Student: The site on this target, a bacterial phosphotyrosine protein phosphatase I domain-containing protein, features a tryptophan in a loop. The binder is an antibody Fv, with residues numbered sequentially along each chain.

The target is: MTKNMNLLFICSRNKWRSPTAEETWRREAGYNARSAGTSPSAKRTVSAEDIRWADIVFVMEKKHKNILTAKFTRMLDHKAIHILDIPDEYKYMDQELVSELEDKVGRILKTQ

The starting binder is: VH: QVQLVQSGAEVKKPGSSVKVSCKASGYTFTKFKISWVRQAPGQGLEWIGGIFPLLAKTNYNAKFQGRVTITVDKSTTTAYMELSSLRSEDTAVYFCARGADVRGTFAMEVWGQGTTVTVSS VL: DIQMTQSPSSLSASVGDRVTITCKASQSIENELAWYQQKPGKAPKFLIYAASNRASGVPDRFSGSGSGTDFTLTISSLQPEDFATYFCQQDDSAELTFGQGTKLEIK

Co-folded model of the target and the binder:
């Protein structure tokens, strides 16, 4: 059996950008998708279990990577973390956001 | 001209289903959420659910979960709302509405004319 | 879900009056609030988004304010066409909720 690749998407509050990424990529064959936030007030705050589960981590902004590396230092030593540079300007399932996520994540996955 | 045109009034018996259509024109159909809102006689507005047409992702008011199905047909730029197991308290005007053309809001800018659904024996 | 409570439920006012309608959320929704106007037999009309931004074509006598849980719609000088029912609506989640409405009647 071929195992799916586990994709973890991170933004601050897990309300708009990262849940949109999760919905977009959970629909694609070959992938599992989760999303979480870095903030203690997030809808779902990222856990050590999420980091262990993930094969690849995508963060919306540089600041999210900095928070993850501060919290999970050694757990991330062997994980690819990609910064998508997607600003906090979108609500859930915005068409431009979906398009940008398909493009940016898709390009990164092709190099894996 | 952005426009939402709904199907005509319906009279239904309890226990049956109704399917209301909402034909969209004048804009890129997949760009905007379509929501369904109802208003019983003399009452306020009640959000039923909505659909993001690009990926056909739905979300529903928990009150209606299990009785409502919202769909789209991208080729005809039409949204549909089907409500099953009708009861007399489902008697209302049913509106479809398109999200506003401004970033960062789910507010409903363009409204259909409404469809009166009457449930009586 | 997020409950929205409006007050007053109704009020009477005269043309030229300044009126204020309030809306309270059961939890913080930041500025994620919209206002609508509805006249009898008509669909709602979009007035305000993000608590304070007027929609296109809305007269400047309508203004919105507030953040967090407490929000206000103000009509600075009532016109005859402003007698209607007003609804607030949160959009801090994809599950939308309306307030119960405030009926503004001519005195």
């Amino acid at each position: 059996m071929t195992k799916n690749m586990n994709l973890l998407f991170i933004c601050s509050r897990n309300k708009w950008r990262s849940p949109t990424a999760e919905e977009t990529w959970r629909r694609e064959a070959g992938y599992n998708a989760r999303s979480a936030g870095t903030s203690p007030s997030a809808k779902r705050t990222v856990s050590a279990e999420d980091i262990r589960w993930a094969d690849i981590v995508f963060v919306m902004e540089k600041k999210h990577k900095n928070i993850l590396t501060a919290k999970f230092t050694r757990m991330l030593d062997h994980k690819a973390i990609h910064i998508l540079d997607i600003p906090d300007e979108y609500k859930y399932m915005d068409q431009e956001l979906v398009s940008e996520l398909e493009d940016k994540v898709g390009r990164i996955l092709k190099t894996q | 001209q952005v426009q939402l045109v709904q199907s005509g009034a319906e009279v239904k018996k309890p226990g049956s289903s109704v399917k209301v259509s909402c034909k969209a024109s004048g804009y890129t159909f997949t760009k905007f959420k379509i929501s369904w809102v109802r208003q019983a006689p003399g009452q306020g507005l009640e959000w039923i659910g909505g659909i993001f047409p690009l990926l056909a992702k739905t979300n529903y008011n928990a009150k209606f979960q299990g009785r409502v199905t919202i769909t789209v047909d991208k080729s005809t730029t039409t949204a549909y709302m089907e409500l099953s197991s009708l009861r007399s308290e489902d008697t209302a005007v049913y509106f479809c509405a398109r999200g506003a053309d401004v970033r960062g809001t789910f507010a409903m800018e363009v409204w259909g004319q409404g469809t009166t659904v009457t449930v009586s024996s | 879900d997020i409950q929205m409570t409006q007050s007053p439920s109704s009020l009477s006012a005269s043309v030229g009056d300044r009126v204020t309608i309030t809306c309270k959320a059961s939890q913080s929704i930041e500025n994620e609030l919209a206002w609508y106007q509805q006249k009898p037999g008509k669909a709602p009309k979009f007035l305000i988004y993000a608590a304070s931004n007027r929609a296109s074509g809305v007269p400047d006598r309508f203004s919105g304010s507030g953040s967090g849980t407490d929000f206000t719609l103000t009509i600075s000088s009532l016109q005859p066409e402003d007698f209607a029912t007003y609804f607030c609506q949160q959009d801090d989640s994809a599950e939308l909720t309306f307030g119960q409405g405030t009926k503004l009647e001519i005195k």

What surrounds that tryptophan?

Tutor: Target W16 has R13 and K15 as neighbors. The site also takes in a loop running from E89 to D94 and helical residues including E23, R27, Q95 and E96. All the structures here come from models, and every effect on binding is predicted from them rather than measured.

Student: Light S93, in CDR-L3, only grazes target W16. What does S93F do?

Tutor: That variant ranks far lower than the start, which remains the parent sequence. The model cannot place it reliably on the target. An aromatic ring can pair well with tryptophan, but this position may lack room for one.

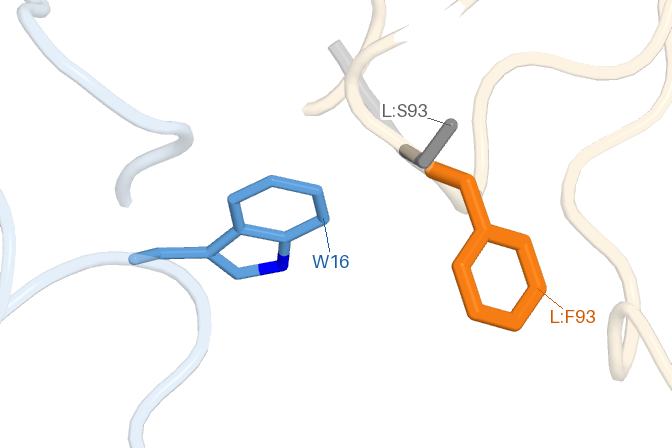
Light S93F laid onto the parent's pose beside target W16, with the old side chain gray, the new one orange and the target blue. Here and below, any dashes link polar atoms that lie close in one sampled model; the text counts only contacts that most of the models share.

Student: Heavy T30, in CDR-H1, makes slight contact with target Q95. How does T30Q fare?

Tutor: It is predicted to bind worse, so threonine stays. No dependable pose emerges, and such a faint original contact doesn't explain the loss.

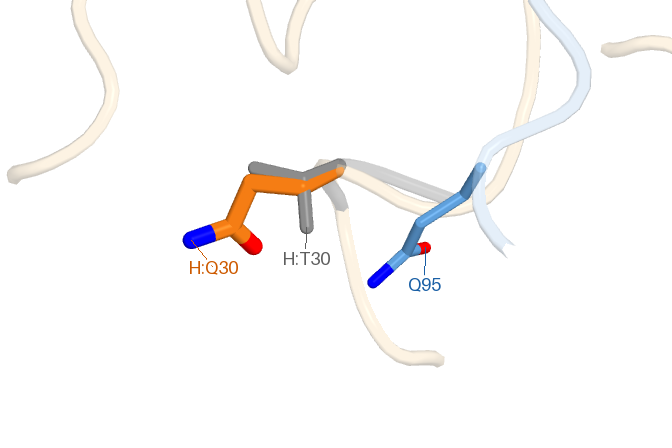
Heavy T30Q beside target Q95.

Student: Light D91, in CDR-L3, has a salt bridge and a backbone hydrogen bond with target K91. What about D91Y?

Tutor: The calculation strongly disfavors it, and aspartate is kept. The variant's placement is uncertain, but tyrosine has no negative charge to offer the lysine. Its bulk might also disturb the backbone hydrogen bond.

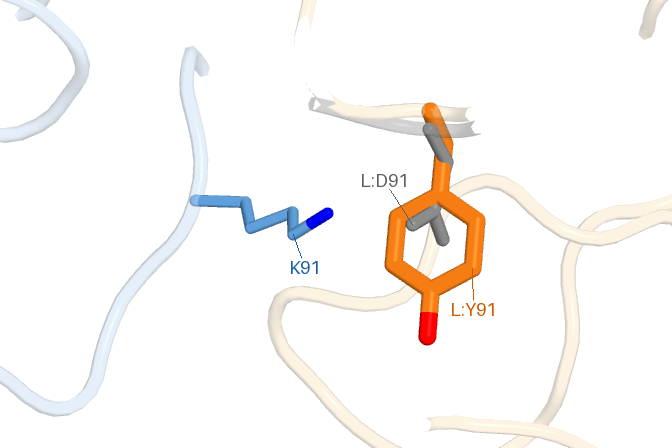
Light D91Y laid onto the parent's pose, with target K91.

Student: Heavy K57, in CDR-H2, lies against target E23 and Y92 and forms a salt bridge with E23. What happens with K57V?

Tutor: It ranks higher and becomes the parent sequence. Valine rests against target E23 and M93. Elsewhere, heavy L54 loses its packing with target Q95, and heavy R103 its packing with target D94. A compact nonpolar side chain beside the methionine may be worth more than the salt bridge, which requires a flexible lysine to give up motion and surrounding water.

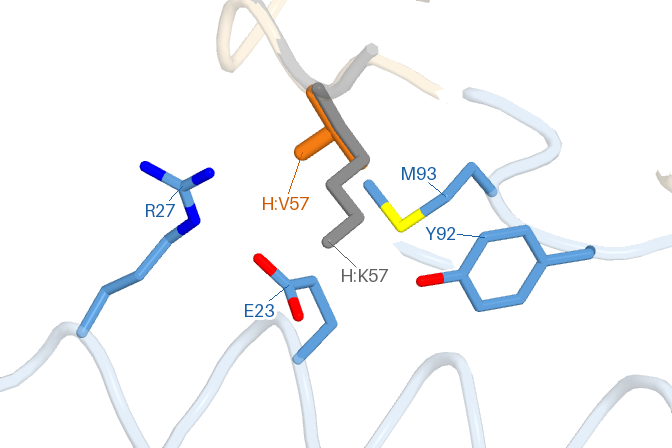
Heavy K57V among target E23, R27, Y92 and M93.

Student: Heavy F106, in CDR-H3, sits against target W16 and K91. How does F106I compare?

Tutor: Predicted binding is much worse, so phenylalanine remains. There is no trustworthy pose to inspect. Isoleucine is hydrophobic too, but it is shorter and branches next to the backbone, so it may not reach the surface the ring covers.

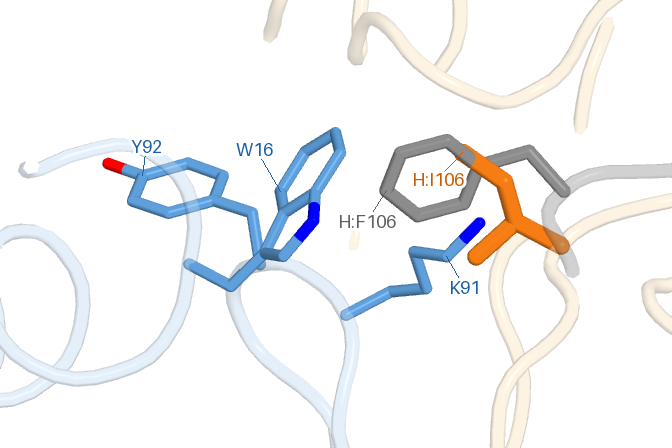
Heavy F106I with target W16, K91 and Y92.

Student: Heavy V57 now contacts target E23 and M93. What does V57E give?

Tutor: A variant that ranks far below the parent sequence, which keeps its valine. The model settles on no clear arrangement. A plausible cause is that the replacement brings a negative charge up to target E23 while removing a nonpolar partner for M93.

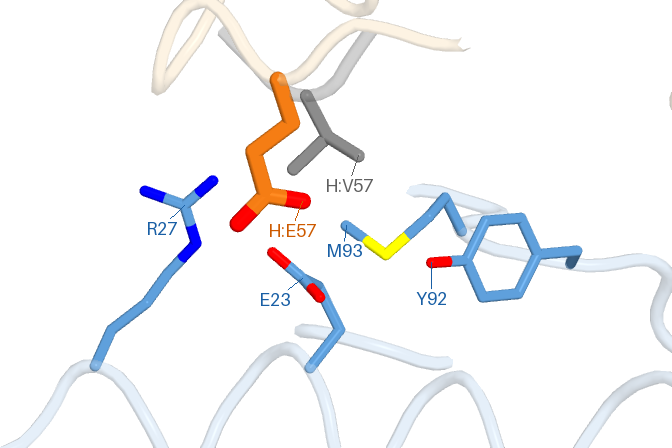
Heavy V57E laid onto the parent's pose, with target E23, R27, Y92 and M93.

Student: Back at heavy F106, against target W16 and K91, what about F106M?

Tutor: It ranks about level, and the parent sequence is unchanged. Methionine touches the same target residues. Taken with isoleucine, this suggests that reach and shape matter more here than aromaticity, since a long, flexible nonpolar chain can stand in for the ring.

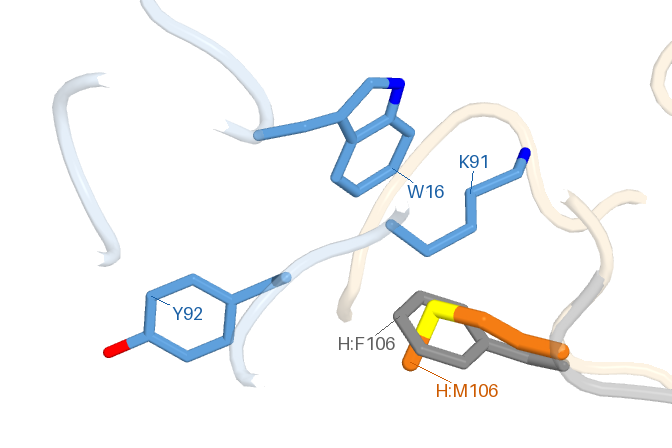
Heavy F106M with target W16, K91 and Y92.

Student: Heavy R103, in CDR-H3, lies along target E89 and Y90 and forms salt bridges with E89 and E96. How does R103N do?

Tutor: It is heavily disfavored by the calculation, so arginine stays. The complex cannot be modelled with confidence. Asparagine is short and neutral, and presumably can neither span this acidic patch nor complement its charge.

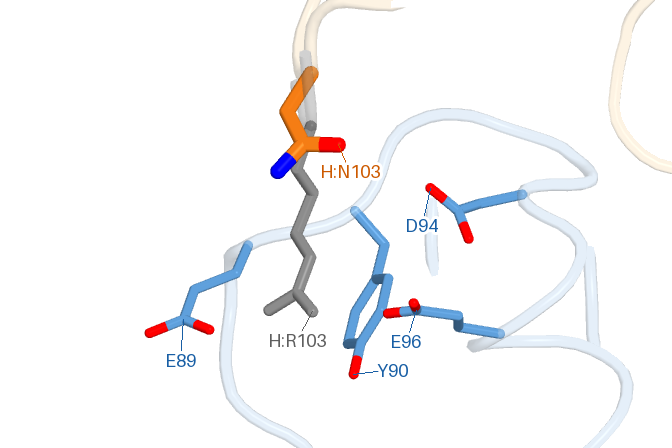
Heavy R103N with target E89, Y90, D94 and E96.

Student: Heavy T30 still just brushes target Q95. What does T30H change?

Tutor: The ranking hardly moves, and threonine is retained. Histidine makes no lasting contact with the target. This position seems to contribute little directly, which leaves the penalty for glutamine unexplained.

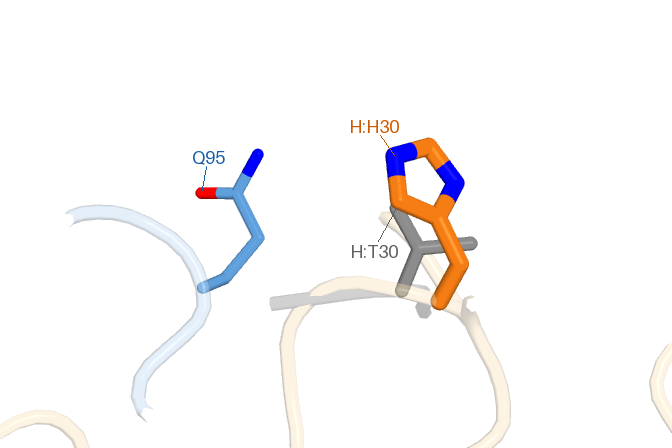
Heavy T30H beside target Q95.

Student: Light A94, in CDR-L3, scarcely reaches target W16. What happens with A94L?

Tutor: This variant is predicted to bind better, so light A94L joins heavy K57V in the parent sequence. Leucine nestles against target W16 and Y92, probably burying aromatic surface that alanine is too small to cover. Compare light S93F next door: both replacements add nonpolar bulk near the tryptophan, so the shape of that bulk and the direction it points seem to matter.

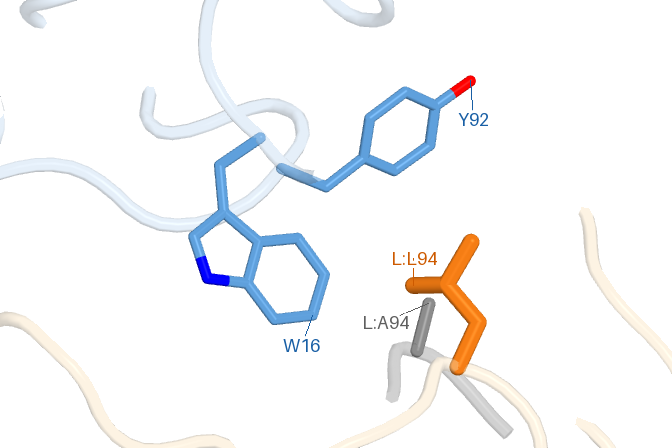
Light A94L with target W16 and Y92.

Student: In this parent sequence, heavy R103 contacts target E89 and Y90, with salt bridges to E89, D94 and E96. What about R103W?

Tutor: It ranks much lower and is not carried forward. Tryptophan holds no consistent contact with the target. Size alone apparently cannot make up for losing a positive charge among those carboxylates.

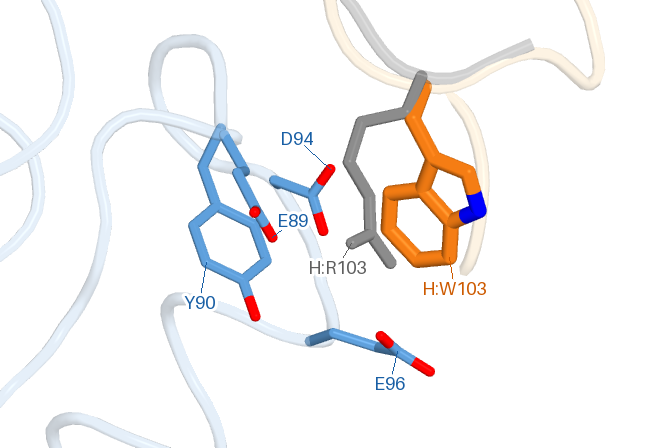
Heavy R103W with target E89, Y90, D94 and E96.

Student: Heavy F52, in CDR-H2, presses against target Y92 and M93. How does F52Y fare?

Tutor: Predicted binding is about the same, so the parent sequence keeps phenylalanine. Tyrosine preserves that packing, although the backbone hydrogen bond between heavy K31 and target Q95 disappears. The ring likely does the work, with no net benefit from the hydroxyl.

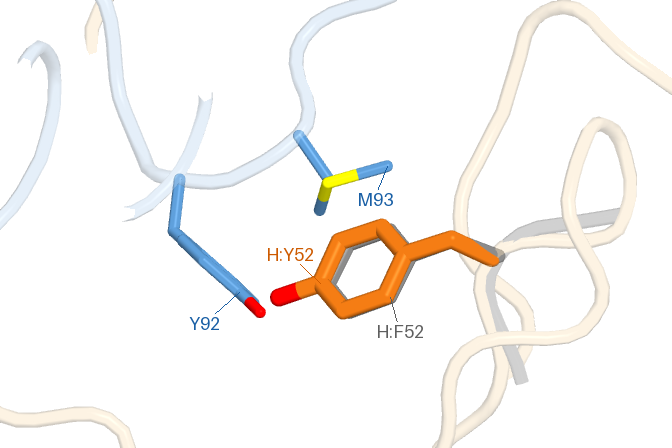
Heavy F52Y with target Y92 and M93.

Student: Heavy L54, in the same loop, touches target Q95 and V98. What does L54H do?

Tutor: The calculation favors it, and it enters the parent sequence. Histidine packs against target Q95 but no longer against V98, and heavy K31 loses its backbone hydrogen bond to Q95. A polar ring may suit the glutamine's surroundings better than leucine does, but the contacts alone don't account for the gain.

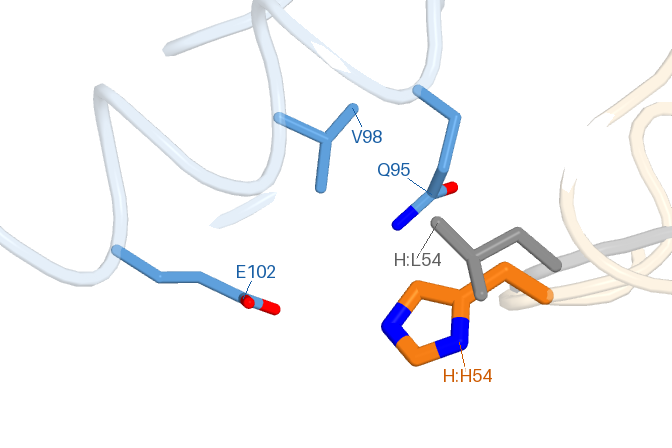
Heavy L54H with target Q95, V98 and E102.

Student: Heavy V57 at this point lies against target E23, Y92 and M93. How does V57D compare?

Tutor: It ranks lower, so valine stays. Aspartate still contacts target E23 and Y92, and even makes a hydrogen bond to Y92, but it loses M93 and puts its charge close to that of E23. Repulsion and lost nonpolar packing probably outweigh the new bond, in keeping with the result for glutamate.

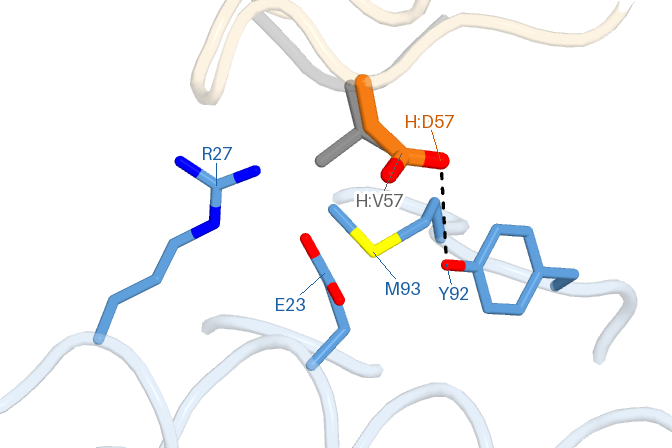
Heavy V57D among target E23, R27, Y92 and M93.

Student: With heavy H54 present, heavy R103 rests on target E89 and Y90 and pairs with the charges of E89 and E96. What does R103W do in this setting?

Tutor: It is again predicted to bind far worse, and arginine is kept. Here tryptophan does reach target Y90, but the salt bridges are gone, the binder shifts, and heavy F106 loses contact with target Y92. Every replacement tried at this position removes the positive charge, which is the likeliest common cause.

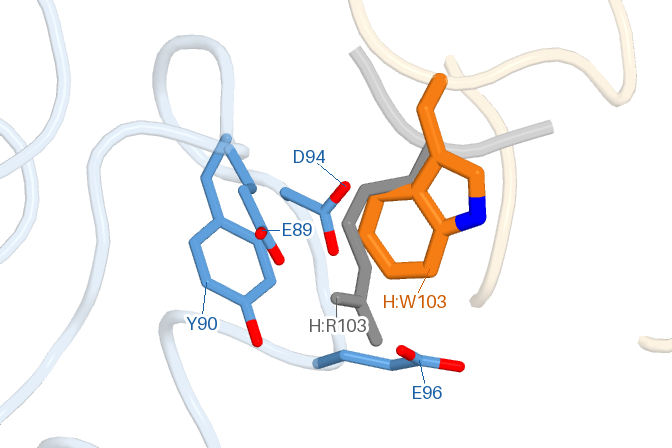
Heavy R103W with target E89, Y90, D94 and E96.

Student: Which design ranks highest overall?

Tutor: The one carrying heavy K57V, heavy L54H and light A94L. It ranks far higher than the start, and its interface is predicted with moderate confidence.

Its sequence is: VH: QVQLVQSGAEVKKPGSSVKVSCKASGYTFTKFKISWVRQAPGQGLEWIGGIFPHLAVTNYNAKFQGRVTITVDKSTTTAYMELSSLRSEDTAVYFCARGADVRGTFAMEVWGQGTTVTVSS VL: DIQMTQSPSSLSASVGDRVTITCKASQSIENELAWYQQKPGKAPKFLIYAASNRASGVPDRFSGSGSGTDFTLTISSLQPEDFATYFCQQDDSLELTFGQGTKLEIK

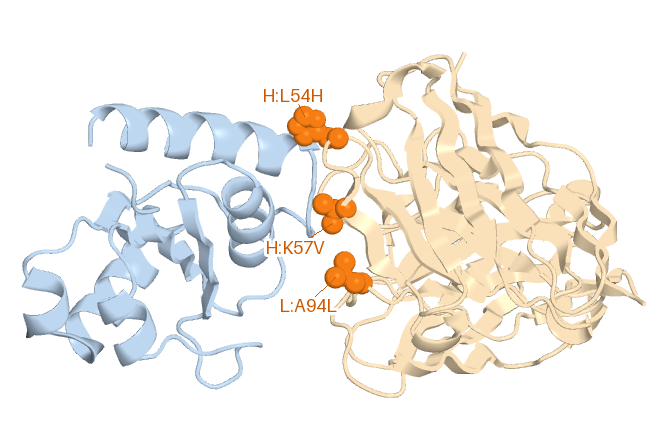
The whole final complex, with the target pale blue, the binder pale orange and the side chains from heavy K57V, heavy L54H and light A94L as orange spheres.

Student: So what does this target want from a binder?

Tutor: The predictions favor nonpolar cover over target W16, Y92 and M93. That means phenylalanine or methionine at heavy 106, phenylalanine or tyrosine at heavy 52, a compact valine at heavy 57 and leucine at light 94. Beside target Q95, they prefer histidine to leucine at heavy 54.

They also favor matched charges around that patch, with heavy R103 facing target E89 and E96, and light D91 facing target K91. In the modelled complex, light E32 also pairs with target K91, light D92 pairs with target K15, and heavy L55 contacts target R27 and M93, though no variant tests those positions.

The calculation disfavors an acid at heavy 57 next to target E23, and neutral replacements of the kinds tried at heavy 103 and light 91. It also disfavors isoleucine at heavy 106, phenylalanine at light 93 and, for unclear reasons, glutamine at heavy 30. A hydrophobic side chain appears to help only where its length and shape fit the surface in front of it.